# Fitting an antibody Fv to an Lrp/AsnC ligand binding domain

A leucine set in a helix among glutamates and arginines is the most distinctive residue of this site, a nonpolar side chain on a largely charged surface. It belongs to the target, an Lrp/AsnC ligand binding domain-containing protein from Rhodobacterales, whose sequence here may cover just one domain. The binder is an antibody Fv, made of a heavy and a light variable domain. All structures and binding effects described here are computed, and none has been measured.

Target sequence: MSTCVFIQIRCKPGTTYRVAEEIALRELHSELYSTSGDFDLLMKVYIPGGEDVGKYINDRLLDIDGIERSLTTMTYKVF

Starting design: VH: DVQLQESGPSLVKPSQTLSLTCSVTGDSVSIRGWSWIRKFPGNRLEYMGYVASTGNIRYNPSLKSRISITRDTSKNQYYLDLNSVTTEDTATYYCANFDGKYWGQGTLVTVSA VL: DIVLTQSPATLSVTPGNSVSLSCRASQSVGYFFHWYQQKSHESPRLLIKAISERVSGIPSRFSGSGSGTDFTLSINSVETEDFGMYFCQQRSILSNTFGGGTKLEIK

Modelled complex:
């Protein structure tokens, strides 16, 4: 059983499209959008059951050049 | 710190399957993307395909009917199978990480009767 | 698929002189465009990633530039250790291809 999380990503100036393409090349996301506001990208990810969510994301996302910070939102119920 | 090493036969007969293993140390096969690339006599490089951290696979379209890339996360290895080989598949085969920074030493595979 | 055409196929240069190696794409490519060096009996070595970003440990005499379809690797004051093959590569979601290579040799 997988867990759905949403990740907001803040990118260094000028790097948003590079970061987005890197995410796409790594096939990390279910959905990926550019956004306005304090963050530059919104990413939907399905995490395999039994995984530590923080570790899973840190291991696979945070070594991408251009990411300044991220905010992970856990989900509980789909309506 | 990251090291890759190819292993497998150096001689394969035409029509057989070429099977290679890449052993990875210093990084995890399940966390990063990993590629196979080959160099023909005459110095032409061909990207063969890769396995993403999710396990999703992308193949070079010219090889799609013959190629298989798989991984074994418990052994920290990933594999290349190339079916129905001909002498034109004679090349040096490399495994490499996704972004091309780390390469194995390469293994020459000759396809000959 | 995206074809990368490298020119010239062979470039003869006297050490100390500067050279530029060309790579032209059949259609526009993004910034995942890389340059590799390969010397005899060695694996390819990544020199420049993302068009112009020199990889750690690569001498400053190497630089990359370009956009769209036209890309250049420049080597200022070529040294004897620089002789060998040079390859360009582009990577996109649908395509991953190398150029045919340029051999840099002593004049």
């Amino acid at each position: 059983m997988s867990t759905c999380v949403f990740i907001q990503i803040r990118c260094k100036p000028g790097t948003t499209y590079r970061v987005a393409e890197e995410i796409a090349l790594r096939e990390l996301h279910s959905e990926l959008y550019s956004t306005s506001g304090d963050f530059d990208l919104l990413m939907k990810v399905y995490i395999p059951g039994g995984e530590d969510v923080g570790k899973y994301i840190n291991d696979r996302l945070l070594d991408i050049d251009g990411i300044e910070r991220s905010l992970t939102t856990m989900t509980y119920k789909v309506f | 710190d990251v090291q890759l090493q190819e292993s497998g036969p150096s001689l394969v007969k035409p029509s057989q399957t070429l099977s290679l293993t890449c052993s990875v140390t210093g990084d995890s096969v399940s966390i990063r993307g990993w590629s196979w690339i080959r160099k023909f006599p005459g110095n032409r490089l061909e990207y063969m395909g890769y396995v993403a951290s999710t396990g999703n696979i992308r193949y070079n379209p010219s090889l799609k009917s013959r190629i298989s890339i798989t991984r074994d996360t418990s052994k920290n290895q990933y594999y290349l199978d190339l079916n129905s080989v001909t002498t034109e598949d004679t090349a040096t085969y490399y495994c490499a990480n996704f972004d091309g920074k780390y390469w194995g030493q390469g293994t020459l595979v000759t396809v000959s009767a | 698929d995206i074809v990368l055409t490298q020119s010239p196929a062979t470039l003869s240069v006297t050490p100390g002189n500067s050279v530029s190696l060309s790579c032209r794409a059949s259609q526009s490519v993004g910034y995942f465009f890389h340059w590799y060096q390969q010397k005899s009996h060695e694996s390819p070595r990544l020199l420049i990633k993302a068009i112009s970003e020199r990889v750690s440990g690569i001498p400053s005499r190497f630089s990359g530039s370009g956009s769209g379809t036209d890309f250049t690797l420049s080597i200022n004051s070529v040294e004897t250790e620089d002789f060998g093959m040079y390859f360009c590569q582009q990577r996109s979601i649908l395509s991953n291809t190398f150029g045919g290579g340029t051999k840099l040799e002593i004049k």

Heavy-chain residues carry the prefix H: and light-chain residues the prefix L:, while target residues have none. Thus L25 is the target's leucine and L:F32 is a light-chain phenylalanine. Numbering runs sequentially along each chain and follows no antibody convention.

In the starting model, H:F98 and L:F32 both lie against L25. Around them, H:R58 forms a salt bridge with E27, H:R32 with D63, L:K49 with D65 and L:E53 with R18. Each round alters the current lead, the best design up to that point, and is judged against it.

## Round 1: H:A52K

Mutating A to K at position H:52, in CDR-H2, gives a far poorer predicted binder. The alanine only grazes R26 and E27, and the lysine variant yields no reliable pose. A lysine could in principle pair with E27, but it also brings a long, positively charged side chain close to R26. Crowding or repulsion may be responsible, and the alanine stays.

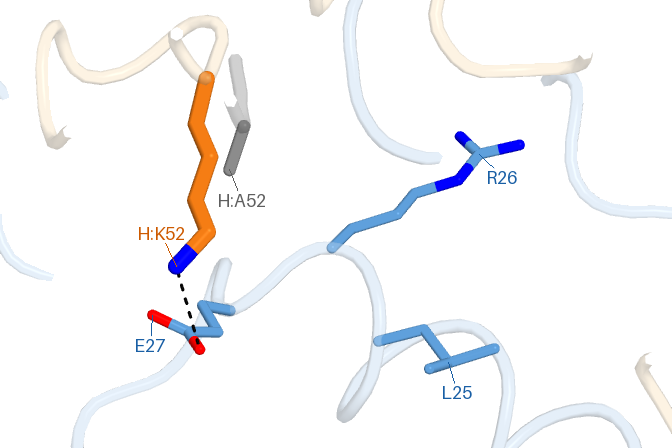
The H:A52K mutation beside target L25, R26 and E27, with the old side chain in gray, the new one in orange and target residues in blue. In every panel, a dashed line is a polar contact in that particular model; the text follows the consensus of the predictions, so the two can differ.

## Round 2: H:F98Y

With F to Y at position H:98, in CDR-H3, the modelled interface deteriorates. Phenylalanine packs against L25 and R26, whereas the tyrosine variant cannot be placed with confidence. The only chemical addition is a hydroxyl, which may be costly to bury near a leucine without a hydrogen-bonding partner. The mutation is dropped.

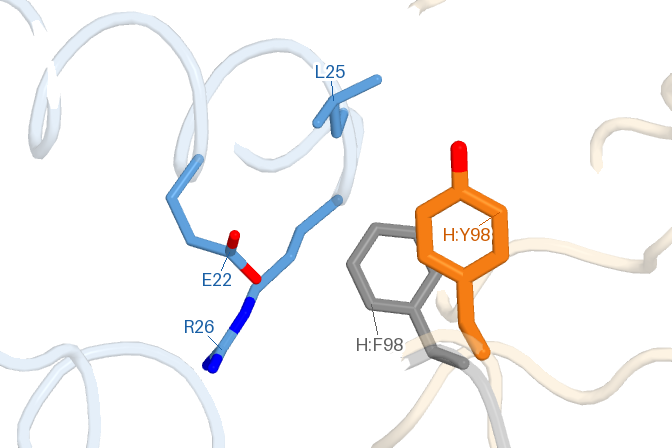
Position H:98, changed from F to Y, with target E22, L25 and R26.

## Round 3: L:F32K

The mutation F to K at position L:32, in CDR-L1, is greatly inferior by the score. The original ring rests on E21, E22 and L25, and no dependable pose emerges with lysine. The glutamates make a positive charge look attractive, but this position also covers the leucine. A nonpolar contact probably matters more here than a possible ion pair, and the current lead keeps its phenylalanine.

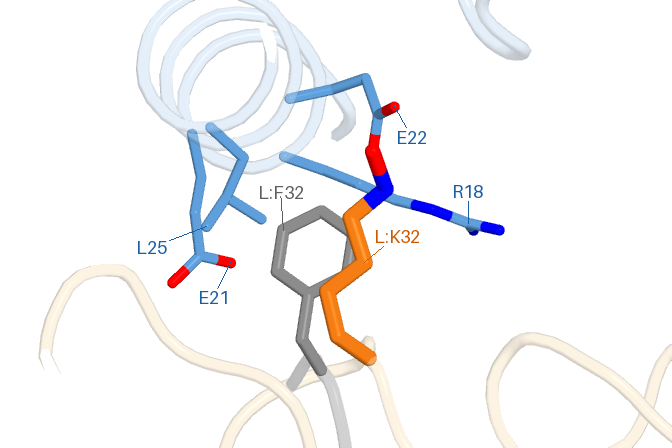
The L:F32K mutation shown against target R18, E21, E22 and L25.

## Round 4: H:S53T

Changing S to T at position H:53, in CDR-H2, makes a poorer predicted binder. Serine sits at the fringe of R26, L28 and R60, and the threonine variant has no trustworthy placement. Threonine adds a branch next to the backbone with little extra reach, which might disturb the loop, although the contacts do not reveal a cause. Serine is retained.

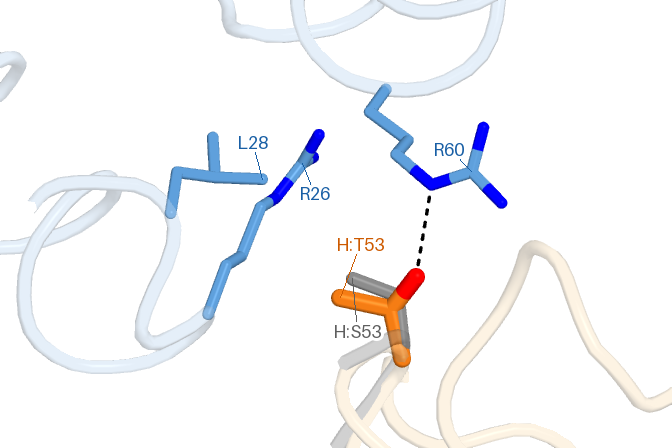
Position H:53, changed from S to T, near target R26, L28 and R60.

## Round 5: H:I31D

After I to D at position H:31, in CDR-H1, the modelled interface deteriorates. Isoleucine lies against D59 and R60, while the aspartate variant leaves the pose uncertain. A carboxylate might suit R60, but it would also neighbour the negative D59 and replace a useful packing surface. That likely makes a poor exchange, and it is not adopted.

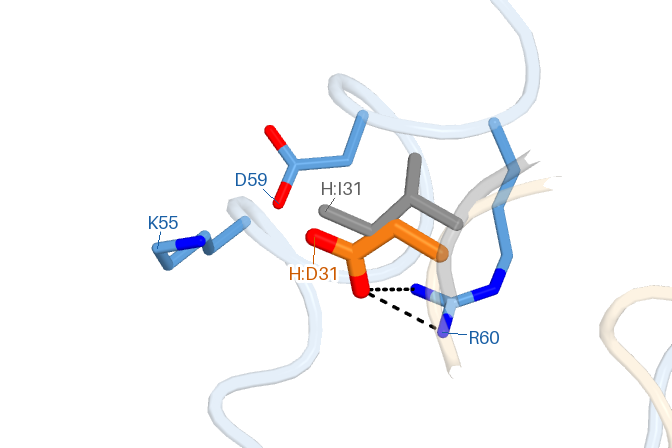
The H:I31D mutation with target K55, D59 and R60.

## Round 6: L:S92W

Replacing S with W at position L:92, in CDR-L3, produces a much poorer predicted binder. The serine makes only glancing contact with E21 and L25, and the tryptophan variant has no convincing pose. A light contact does not necessarily mean there is empty space to fill, and the large indole may simply not fit. The starting design remains the current lead.

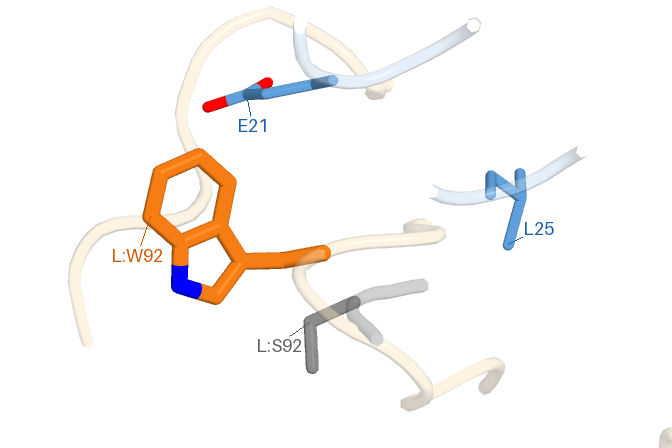
Position L:92, changed from S to W, next to target E21 and L25.

## Round 7: L:F32L

With F to L at position L:32, the modelled interface improves. Leucine keeps the ring's contacts with E21, E22 and L25, adds packing on R18, and forms a hydrogen bond to E21 through its backbone. Nearby, L:Y31 gains both packing and a backbone hydrogen bond with E21, and L:A50 meets R18.

These gains suggest that a smaller side chain lets the light chain settle closer to the helix. Unlike the lysine of round 3, leucine also preserves the nonpolar cover over L25. This variant becomes the current lead.

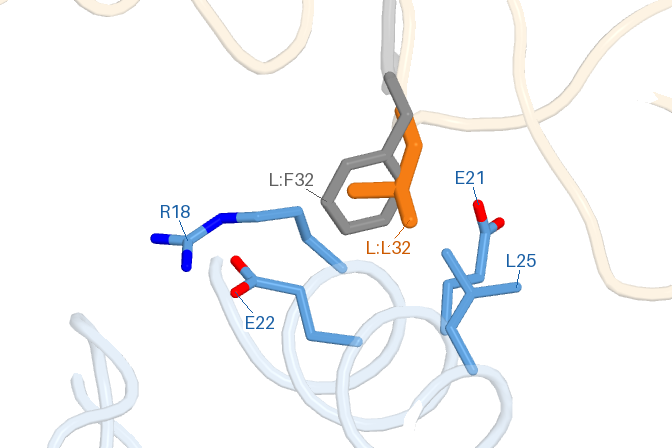
The L:F32L mutation among target R18, E21, E22 and L25.

## Round 8: H:D99T

The mutation D to T at position H:99, in CDR-H3, leaves the design about level by the score. Aspartate sits near the like charges of E22 and D63. Threonine removes that pairing but does no more than brush R26. Either the repulsion is mild or its relief is offset by something the contacts do not show. The current lead keeps the aspartate.

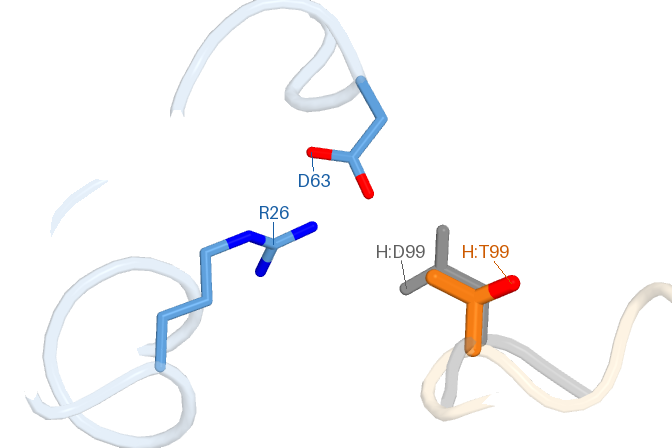
Position H:99, changed from D to T, with target R26 and D63.

## Round 9: H:G33L

Substituting G with L at position H:33, in CDR-H1, is inferior by the score. Glycine has no consistent contact with the target. Leucine reaches R26, but L:L32 loses its packing on R18. The added bulk may shift the Fv or strain a backbone suited to glycine, so a new contact need not be a net gain. Glycine stays.

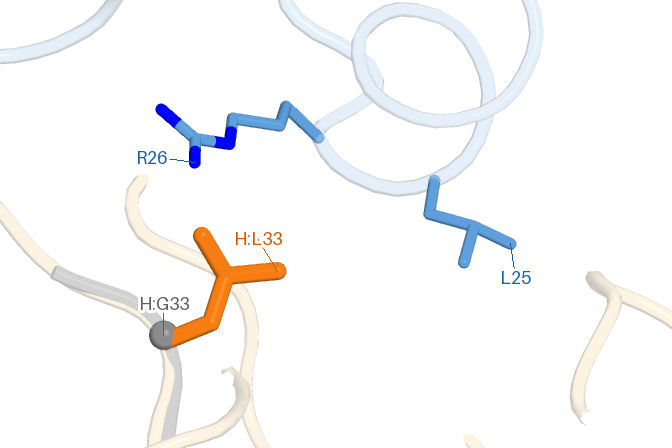
The H:G33L mutation beside target L25 and R26.

## Round 10: H:F98W

With F to W at position H:98, predicted binding is essentially unchanged. In the current lead the phenylalanine rests on L25, whereas tryptophan rests on R26. L:E53 gains packing on R18, while L:L32 loses R18 and L:I93 loses L25, so gains and losses appear to cancel.

Tolerance of this larger ring hints that tyrosine's difficulty in round 2 lies in its hydroxyl, though the two are tested on different leads. Phenylalanine is kept.

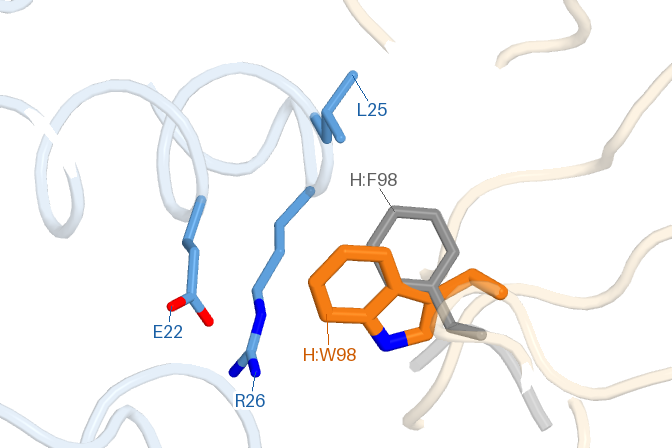
Position H:98, changed from F to W, with target E22, L25 and R26.

## Round 11: H:S53Y

Mutating S to Y at position H:53 gives a better predicted binder. Where serine hardly reaches R60, tyrosine packs against both R26 and R60, hydrogen bonds to R26, and uses its backbone to bond with R60. Elsewhere, H:Y50 gives up its hydrogen bond to E27 and L:L32 its packing on R18.

Arginine offers a flat guanidinium group and an aliphatic stem, both good partners for an aromatic ring. Tyrosine probably succeeds through a reach that the threonine of round 4 lacks. It joins L:L32 in the current lead.

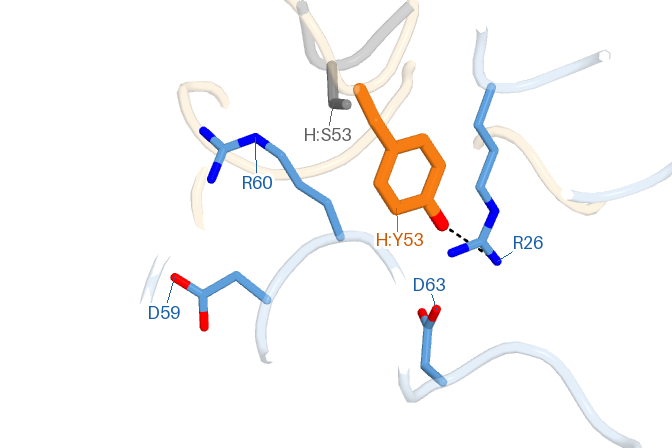
The H:S53Y mutation with target R26, D59, R60 and D63.

## Round 12: L:R91F

When R changes to F at position L:91, in CDR-L3, the modelled interface deteriorates. Both side chains pack on L25, so the contacts leave the difference unexplained. Arginine can present its aliphatic portion to a leucine, and a more hydrophobic replacement is not automatically preferable. The arginine remains.

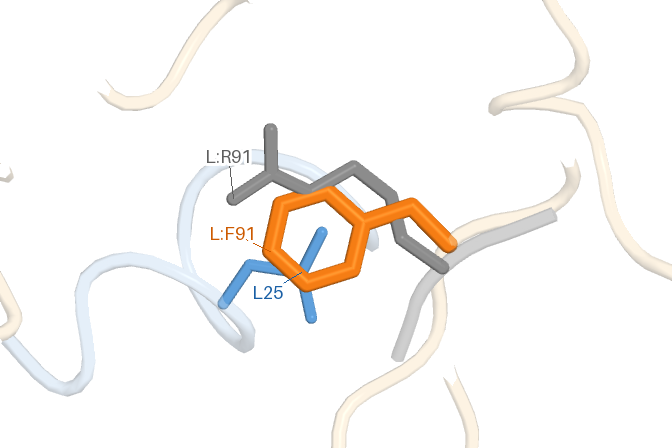
Position L:91, changed from R to F, against target L25.

## Round 13: L:L32Y

The mutation L to Y at position L:32 yields a poorer predicted binder. Tyrosine still touches L25 but loses leucine's packing on E21 and E22, along with the backbone hydrogen bond to E21. H:Y50 and H:R58 gain contacts with E27, and L:I93 moves from E27 to A24, without making up the deficit.

Leucine has now outperformed both aromatic residues tried here, which supports the idea that a ring holds this loop away from the helix. It stays in the current lead.

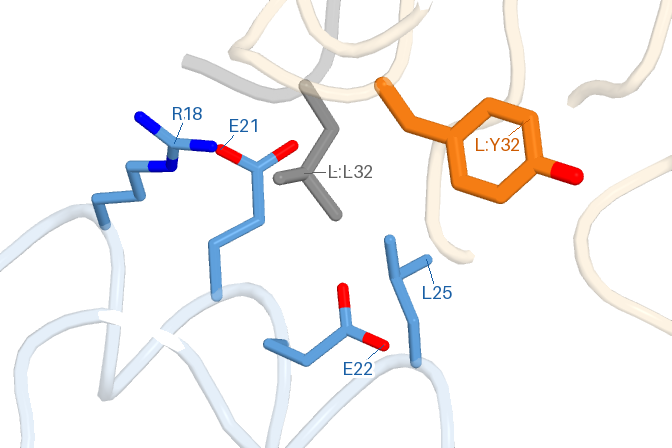
The L:L32Y mutation facing target R18, E21, E22 and L25.

## Round 14: H:Y53W

Changing Y to W at position H:53 is inferior by the score. Tryptophan preserves the packing on R26 and R60 and the backbone bond to R60, but the side-chain hydrogen bond to R26 disappears. H:Y50 gains a bond to the L25 backbone and H:R58 packs on E27, yet these do not compensate. A large ring alone seems insufficient, and tyrosine is retained.

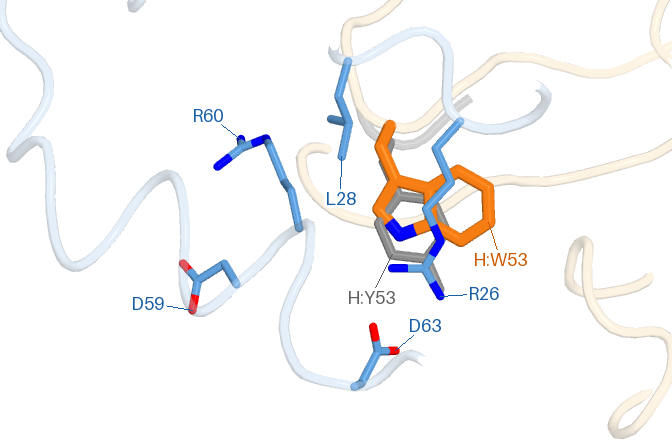
Position H:53, changed from Y to W, with target R26, L28, D59, R60 and D63.

## Round 15: H:Y53M

With Y to M at position H:53, the modelled interface deteriorates. Methionine lies against R26, L28 and R60 but makes neither of tyrosine's hydrogen bonds, although H:Y50 recovers its bond to E27. Taken with serine, threonine and tryptophan, this suggests that the position favors a long reach combined with a well-placed hydroxyl. The current lead is unchanged.

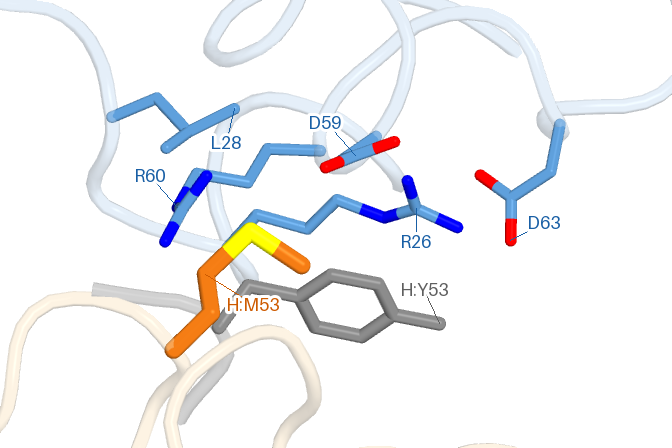
The H:Y53M mutation near target R26, L28, D59, R60 and D63.

## Round 16: H:T54S

The mutation T to S at position H:54, in CDR-H2, is superior by the score. Threonine packs only on L28. Serine lies against E27 and L28, hydrogen bonds to the backbone of E27, and forms a backbone-to-backbone bond with R26. H:N56 also gains packing on E27, while H:Y53 loses its backbone bond to R60.

Removing a methyl group probably lets CDR-H2 approach the target's main chain while keeping a hydroxyl available for bonding. The mutation is carried forward.

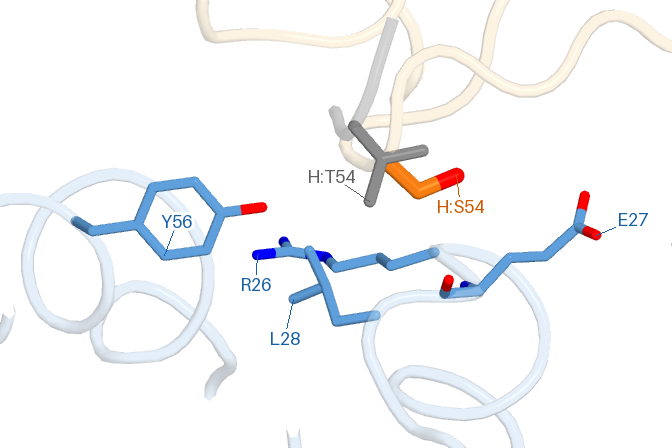
Position H:54, changed from T to S, with target R26, E27, L28 and Y56.

## The resulting design

The best design overall combines L:F32L, H:S53Y and H:T54S. It is a far better predicted binder than the starting Fv, although its modelled interface is only moderately confident.

Final design: VH: DVQLQESGPSLVKPSQTLSLTCSVTGDSVSIRGWSWIRKFPGNRLEYMGYVAYSGNIRYNPSLKSRISITRDTSKNQYYLDLNSVTTEDTATYYCANFDGKYWGQGTLVTVSA VL: DIVLTQSPATLSVTPGNSVSLSCRASQSVGYLFHWYQQKSHESPRLLIKAISERVSGIPSRFSGSGSGTDFTLSINSVETEDFGMYFCQQRSILSNTFGGGTKLEIK

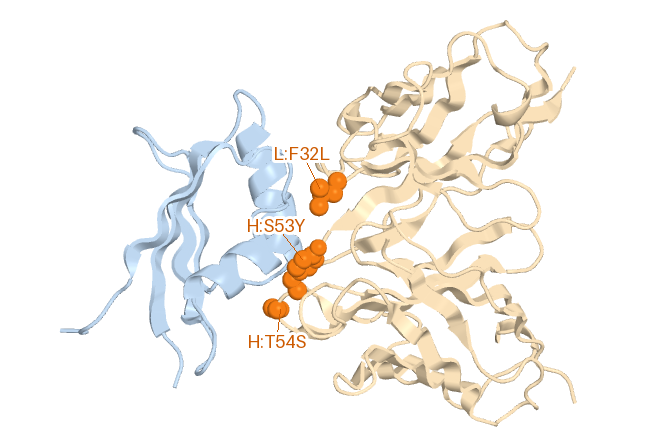
The whole final complex, with the target in pale blue, the binder in pale orange and the side chains that differ from the start as orange spheres.

## What this target wants from a binder

The predictions favor nonpolar cover around L25, supplied by L:L32, H:F98, L:I93 and L:R91. At L:32, a compact aliphatic side chain does best, accompanying closer contact between L:Y31 and E21. At H:98, phenylalanine and tryptophan perform about equally.

Against R26 and R60, the models prefer tyrosine at H:53. Its packing persists in the final model, but its hydrogen bond to R26 is not evident there, so the hydroxyl's role is less certain. Next door, a small polar residue at H:54 suits the backbone of R26 and E27, and H:I31 provides packing on D59 and R60. Salt bridges from H:R58 to E27, L:K49 to D65 and L:E53 to R18 appear in both the starting and final models, though no round tests them directly.

The predictions disfavor added bulk at H:33 and L:92, lysine at H:52, tyrosine at H:98 and phenylalanine at L:91. They also argue against replacing the nonpolar contacts at L:32 and H:31 with charges merely because an opposite charge lies nearby. On this charged surface, the computed gains come with close packing and hydrogen bonds, many of them made through the backbone.